# Fitting a Minibinder to a GntR Family Transcriptional Regulator

A glutamate in a loop of the target, a GntR family transcriptional regulator, offers a binder both a backbone to pair with and a negative charge to complement. Nearby lie nonpolar loop residues, a stretch of helix and the target's N-terminal segment. Here we compare variants of a 64-residue minibinder against that surface. Every structure and binding effect described is computed, not measured.

Target sequence: MSTQISVDLEAATAPYEQIRSQIASLINLGELVAGSKLPTVRALATDLGVAAGTVARAYKELEAEGLISSRRRAGTIVNELSEPVDAHEDLVAAVDHLWELAAAQHVDAATLKALVARRER

Starting binder: PEEENESEASMTLRRGRYTLYIYRVRLSDGTWRWRAEARDENGREKPRVYARTLDEALEKILAA

Predicted complex (target, then binder):
């Protein structure tokens, strides 16, 4: 797994949506721990090479979805999930196996991602 | 350059049997880095890593 939180400025998806969806995925899969902090808007914007407003919009949308909470002095905190974190363990295991197969067959990551996307239901 | 004692932000992630602790740290030369640490369920630690981007820090610590 090479990419966790990054922005592809050449992608069709707007940068704020890329940030929002990546963080939402980490939270919904239980990988971003409930109760922990997120980077400040400024720190993440500097890291990603985007305007602070872009990160601020992503955080605002995550908050509207109930995934994070802003606190005046504590910063941005990840909320507890409404669904059990282990609800996706079988899915994660299947994805791990898929990557093992791709490596064994010398299928690169871009090709594997394209394969998955083409079979979207 | 040596890490200063202050960090700007922290994150905690779970990946497989590891818990990852991520900090934004300032080095003595005034530049900022992400420091990643990983502990498994038995408390064993991987060597900590530093990177310029959050994504690179995560990639390095998982590969370590």
């Amino acid at each position: 797994m090479s990419t966790q939180i990054s922005v592809d400025l050449e992608a069709a998806t707007a940068p704020y949506e890329q940030i929002r969806s990546q963080i939402a995925s980490l939270i919904n899969l239980g990988e971003l721990v409930a109760g922990s902090k997120l980077p400040t808007v400024r720190a993440l914007a500097t890291d990603l090479g985007v305007a602070a407003g872009t990160v601020a919009r992503a955080y605002k949308e995550l908050e509207a979805e109930g995934l994070i909470s802003s606190r005046r002095r504590a910063g941005t905190i990840v909320n507890e999930l409404s669904e059990p974190v282990d609800a996706h363990e079988d899915l994660v295991a299947a994805v791990d196996h898929l990557w093992e197969l791709a490596a064994a067959q010398h299928v690169d990551a871009a090709t594997l991602k394209a394969l998955v996307a083409r079979r979207e239901r | 350059p040596e890490e200063e004692n202050e960090s700007e932000a922290s994150m905690t992630l779970r990946r497989g049997r590891y818990t990852l602790y991520i900090y934004r740290v300032r080095l003595s030369d005034g530049t900022w880095r992400w420091r990643a640490e990983a502990r498994d369920e038995n408390g064993r630690e991987k060597p900590r890593v530093y990177a310029r981007t959050l994504d690179e820090a995560l990639e390095k610590i998982l590969a370590a």

The binder's first strand runs along the target loop, its Thr12 and Arg14 making backbone hydrogen bonds with target Val33 and Glu31, respectively. Trp34, on the binder's third strand, meets target Pro39 and Asp47, while the binder's helix lies against target Thr3, Gln4 and Ile5. Each round changes the binder and compares the result with the running best, initially the starting design.

## Round 1: Asp55→Asn

Asp55→Asn, in the binder's helix, leaves the modelled interaction about as strong as before. Like the aspartate, the asparagine hydrogen bonds to the backbone of target Gln4 and Ile5, which suggests that these bonds do not need a negative charge. It still touches target Thr3 but no longer rests against Gln4, and binder Leu54 loses contact with target Ile5. The change is not kept.

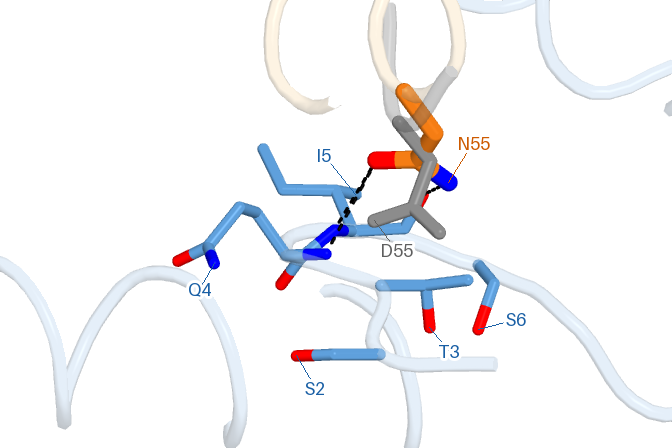
Asp55→Asn beside target Thr3, Gln4 and Ile5, with the old side chain in gray, the new one in orange and target residues in blue. Throughout, dashed lines are the polar contacts of just the one model drawn; a bond that most other predictions lack is treated as absent in the text.

## Round 2: Arg14→Lys

With Arg14→Lys in the first strand, the design is about equally likely to bind, by the model. Both residues lie against target Val33 and form a backbone hydrogen bond with target Glu31. That bond uses no side-chain atoms, so one long, positive residue can plausibly stand in for another. Arg14 stays.

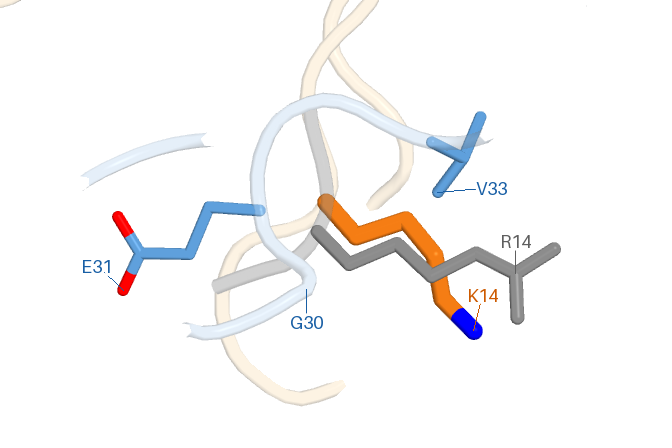
Arg14→Lys, shown with target Gly30, Glu31 and Val33.

## Round 3: Leu54→Phe

The modelled interaction gets far weaker with Leu54→Phe. From its place in the helix, the leucine touches target Ile5 and makes a backbone hydrogen bond to target Asp47. The variant cannot be placed reliably on the target, so its contacts are unknown. A rigid aromatic ring may be too bulky where the backbone approaches so closely. Leu54 is retained.

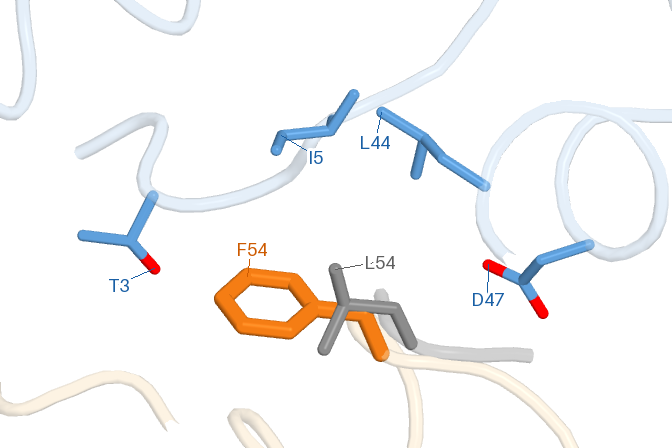
Leu54→Phe among target Thr3, Ile5, Leu44 and Asp47.

## Round 4: Leu13→Ala

Leu13→Ala makes the design much less likely to bind, by the model. The leucine reaches from the first strand to target Leu26 and Leu32, whereas the alanine variant has no dependable bound arrangement. A methyl group is probably too short to cover this hydrophobic patch. The starting design remains the running best.

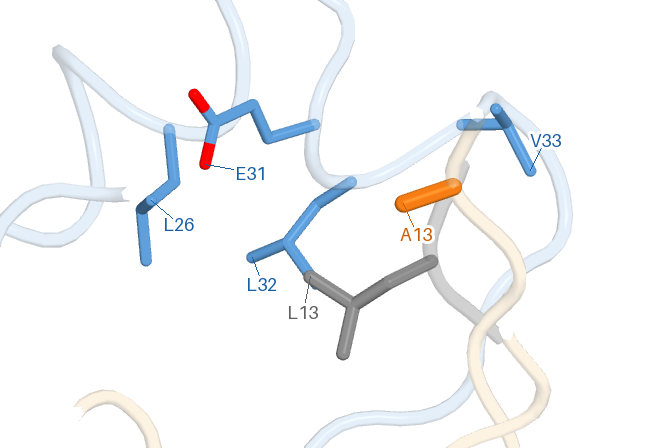
Leu13→Ala with target Leu26, Glu31, Leu32 and Val33.

## Round 5: Arg14→Leu/Arg24→Ile

Together, Arg14→Leu/Arg24→Ile weaken the modelled interaction greatly. Before the changes, Arg14 pairs with the backbone of target Glu31 and leans on Val33, while Arg24, on the second strand, only grazes target Ala43 and Thr46. Afterward, the binder's position is uncertain. Trading positive charges for hydrophobic groups may disturb either the interface or the binder's own sheet, but neither change can be singled out. Both are dropped.

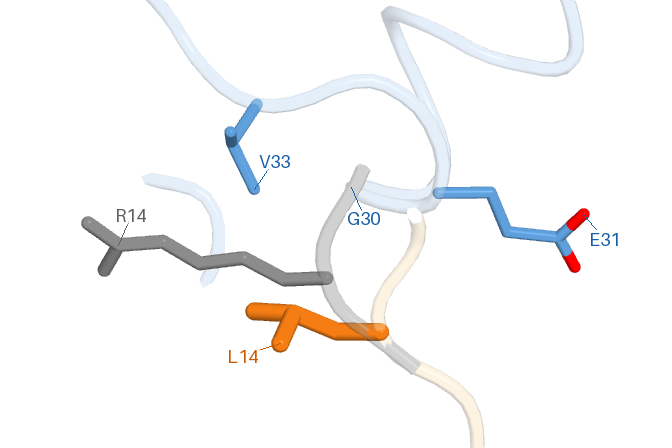
Arg14→Leu near target Gly30, Glu31 and Val33.

## Round 6: Asp55→Asn/Leu58→Val

The helix changes Asp55→Asn/Leu58→Val give a design that is more likely to bind, by the model. Valine touches target Gln4, as leucine does. Asn55 keeps contact with Gln4 and a hydrogen bond to the Ile5 backbone, but gives up the Thr3 contact and the bond to the Gln4 backbone. Binder Leu54 also parts from target Ile5.

These losses do not explain the gain. Since Asp55→Asn alone makes little difference in round 1, the shorter valine probably contributes, by itself or in concert with the asparagine. Both changes enter the running best.

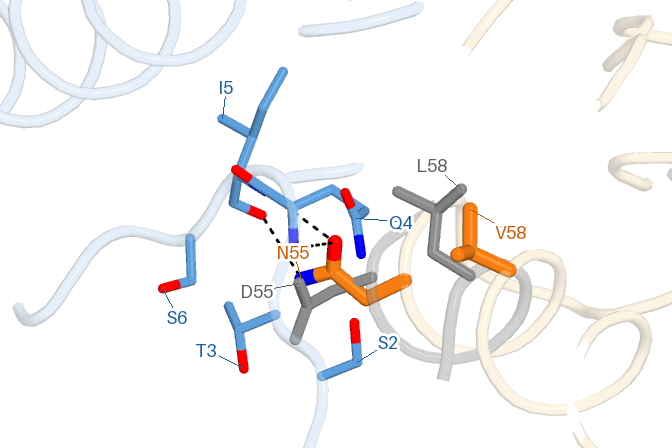
Asp55→Asn/Leu58→Val alongside target residues Ser2 through Ser6.

## Round 7: Arg15→Lys

After Arg15→Lys, in the first strand, the modelled interaction gets stronger. In the running best, the arginine lies against target Glu31 and forms a salt bridge with it. Lysine preserves the salt bridge and adds a hydrogen bond to target Gln4. Its compact charged tip may fit between these partners more easily than arginine's broad guanidinium group. Lys15 is carried forward.

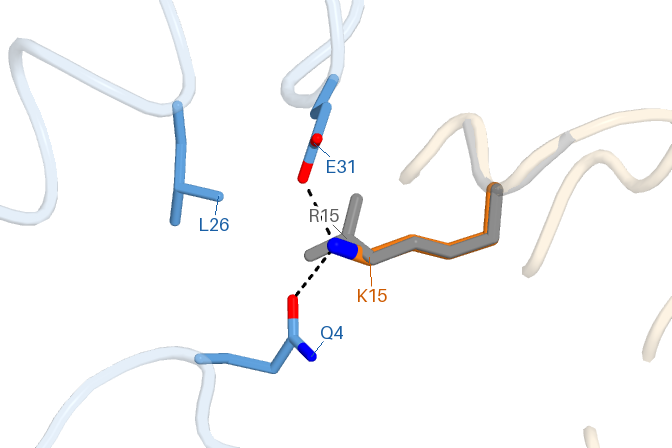
Arg15→Lys with target Gln4, Leu26 and Glu31.

## Round 8: Met11→Ser/Leu54→His

A design carrying Met11→Ser/Leu54→His is far less likely to bind, by the model. In the running best, Met11 on the first strand covers target Leu32 and Pro39, and Leu54 has its backbone hydrogen bond to target Asp47. No trustworthy complex emerges for the variant. Serine offers little nonpolar surface, and histidine puts a ring where phenylalanine fares poorly, so either or both could be responsible. Neither is kept.

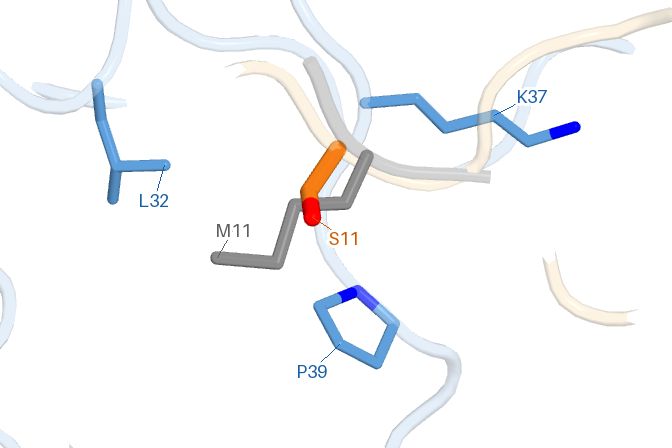
Met11→Ser beside target Leu32, Lys37 and Pro39.

## Round 9: Leu13→Asn

Leu13→Asn sharply weakens the modelled interaction. The leucine now touches target Gln4 and Leu32, but with asparagine the binder has no well-defined placement. The two side chains are similar in size, so the likely problem is a polar amide facing hydrophobic surface. Read with round 4, this suggests that the position needs both reach and nonpolar character. Leu13 stays.

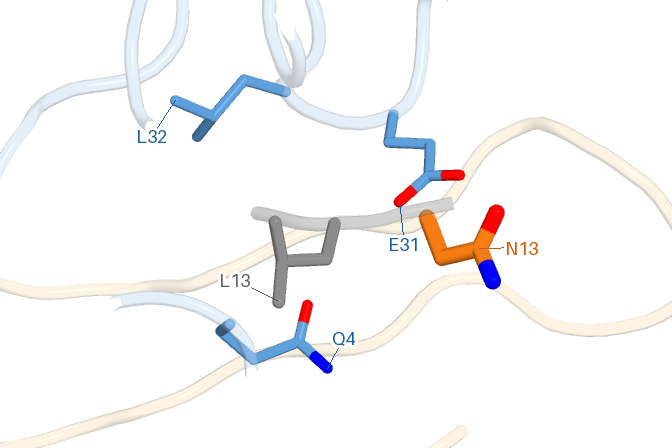
Leu13→Asn near target Gln4, Glu31 and Leu32, with the variant superimposed on the earlier design's pose.

## Round 10: Arg52→Leu

Arg52→Leu leaves the modelled interaction essentially unchanged. This binder loop position only brushes target Asp47, whichever residue it holds. The arginine makes no salt bridge there, which may be why losing its charge matters so little. The running best keeps Arg52.

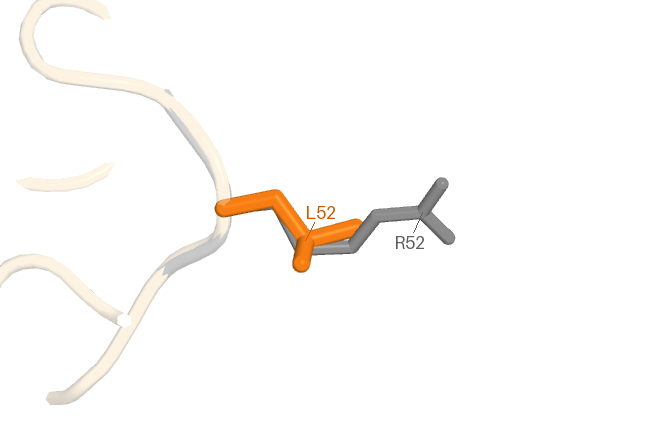
Arg52→Leu, with no target residue close enough to be drawn.

## Round 11: Met11→Phe

With Met11→Phe, the design becomes less likely to bind, by the model. Methionine spans target Leu32 and Pro39, whereas phenylalanine retains only Pro39. Both side chains are hydrophobic, but a flexible chain can presumably follow this surface better than a flat ring. Met11 remains.

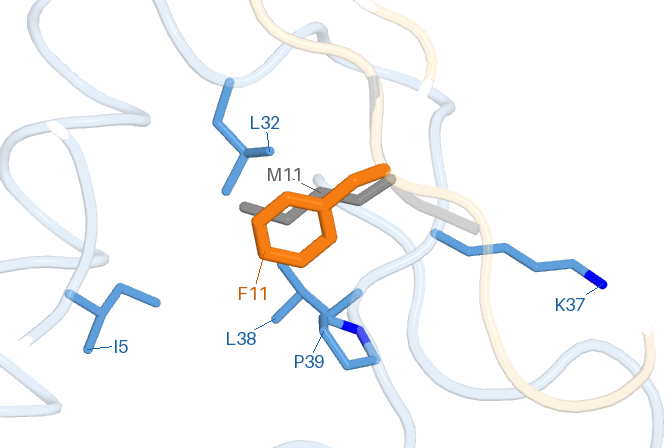
Met11→Phe among target Ile5, Leu32, Lys37, Leu38 and Pro39.

## Round 12: Ser10→Glu/Asn55→Asp

Under Ser10→Glu/Asn55→Asp, the modelled interaction gets weaker. Ser10, on the first strand, skims target Lys37, Leu38 and Pro39, and the glutamate settles against Pro39. Position 55 keeps its contacts with target Thr3, Gln4 and Ile5, while binder Leu13 loses touch with Gln4. Both changes add negative charge, which may be unwelcome at a site containing target Glu31 and Asp47, but their effects cannot be separated. The pair is set aside.

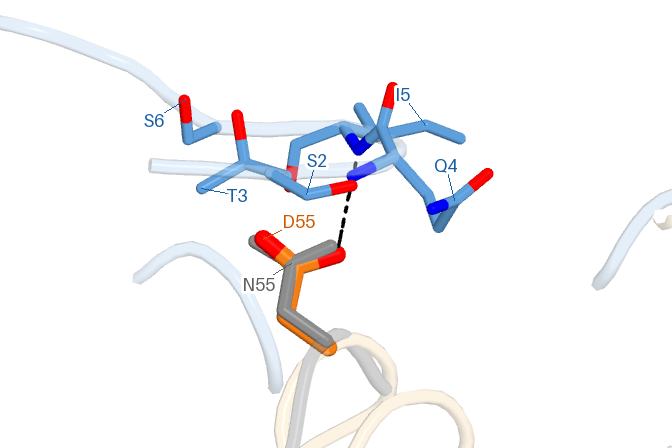
Asn55→Asp alongside target residues Ser2 through Ser6.

## Round 13: Leu54→Lys

Leu54→Lys yields a design much less likely to bind, by the model. Locally little seems amiss, since the backbone hydrogen bond to target Asp47 survives and the lysine gains contact with target Ile5. Elsewhere, however, binder Lys15 loses its salt bridge to Glu31 and its hydrogen bond to Gln4, touching target Thr3 instead. Binder Leu13 also separates from Gln4. Accommodating a long, charged side chain here may unsettle the rest of the interface. Leu54 is retained.

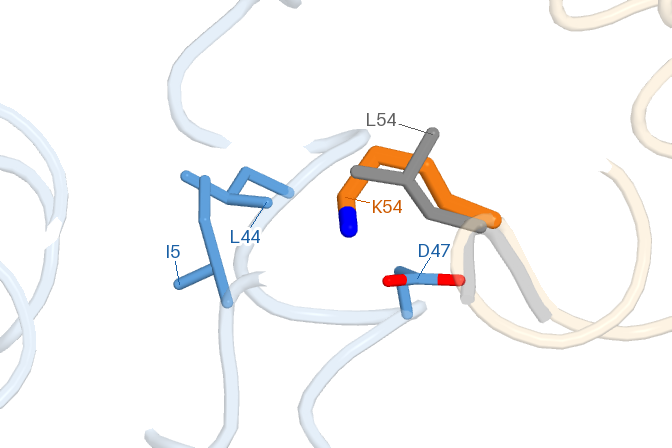
Leu54→Lys with target Ile5, Leu44 and Asp47.

## Round 14: Val58→Leu

Val58→Leu, which restores the starting residue, makes the modelled interaction weaker. Either side chain touches target Gln4, but with leucine, Gln4 loses its contact with binder Leu13 and its hydrogen bond with Lys15. The salt bridge from Lys15 to target Glu31 disappears too. This single change isolates the benefit of valine, which may leave Gln4 room to meet the first strand. Val58 stays.

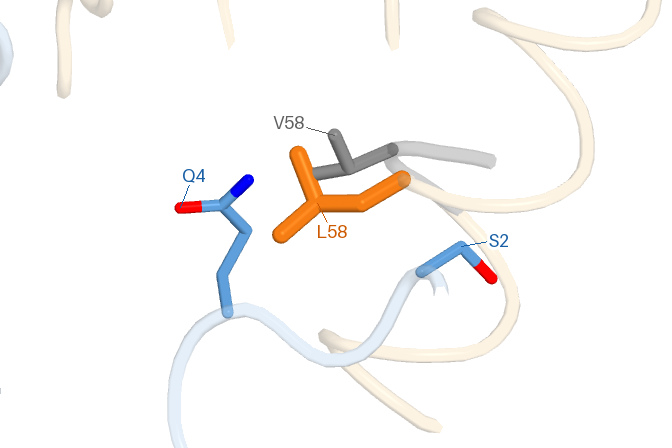
Val58→Leu beside target Ser2 and Gln4.

## Round 15: Ala9→Leu

Ala9→Leu, in the loop before the first strand, makes the design more likely to bind, by the model. The alanine rests on target Pro39, whereas the leucine has only a glancing contact with target Lys37. The contacts therefore do not account for the result. Leu9 joins the running best.

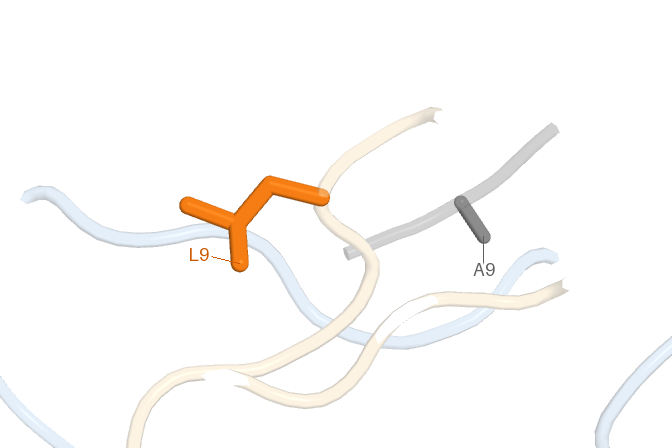
Ala9→Leu, with the old binder superimposed on the new pose and no target residue close enough to be drawn.

## Round 16: Leu13→Phe

Following Leu13→Phe, the modelled interaction gets weaker. In the running best the leucine touches target Leu32, and the phenylalanine reaches both Leu32 and Gln4, so added contact is no guarantee of a gain. The setback is smaller than with alanine or asparagine, suggesting that the ring supplies suitable chemistry in a less suitable shape. Leu13 is kept.

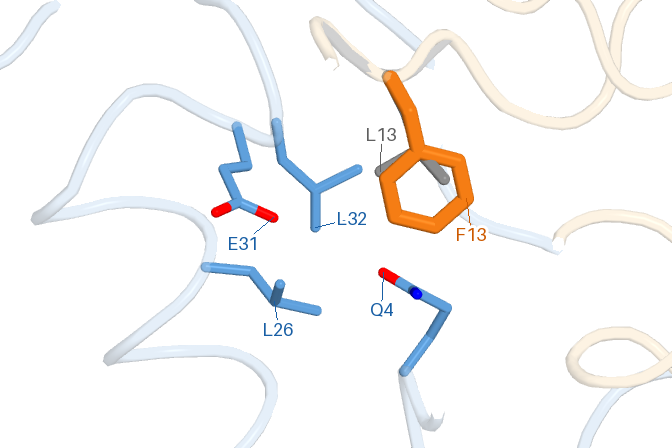
Leu13→Phe among target Gln4, Leu26, Glu31 and Leu32.

## The overall best design

The best design is that of round 15, which carries Ala9→Leu/Arg15→Lys/Asp55→Asn/Leu58→Val. By the model, it is far more likely to bind than the starting design, and its interface is predicted with confidence.

Final binder: PEEENESELSMTLRKGRYTLYIYRVRLSDGTWRWRAEARDENGREKPRVYARTLNEAVEKILAA

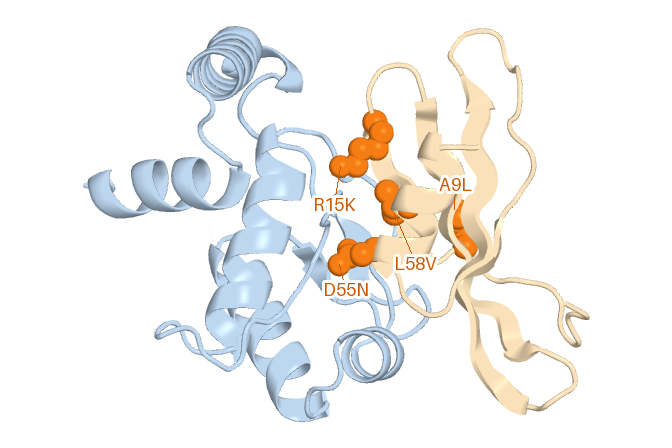
The whole final complex, with the target in pale blue, the binder in pale orange and side chains that differ from the start as orange spheres.

## What this target wants from a binder

The predictions favor a strand that pairs with target Val33 and Glu31 through the backbone of binder positions 12 and 14. Along it, they prefer a flexible hydrophobic methionine at 11 over target Leu32 and Pro39, a leucine at 13 against Leu32, and a lysine at 15 linking Glu31 with Gln4. Arginine and lysine serve about equally at 14. Binder Trp34 lies against target Pro39, Ala43 and Asp47 and hydrogen bonds to Asp47, while binder Arg24 touches Ala43, although no round tests either on its own.

In the binder's helix, the favored residues are leucine at 54 beside target Asp47, a hydrogen-bonding side chain such as asparagine at 55 for the backbone of Gln4 and Ile5, and a compact valine at 58 against Gln4. Leucine is also preferred to alanine at loop position 9, for reasons the contacts leave open.

The predictions argue against small or polar residues at 13, aromatic rings at 11, 13 or 54, lysine at 54 and the longer leucine at 58. With less certainty about the cause, they also disfavor making 14 and 24 hydrophobic together, or 10 and 55 acidic together. Overall, they favor nonpolar side chains matched closely in size and shape to the surface, with the polar links to target Glu31 and Gln4 left intact.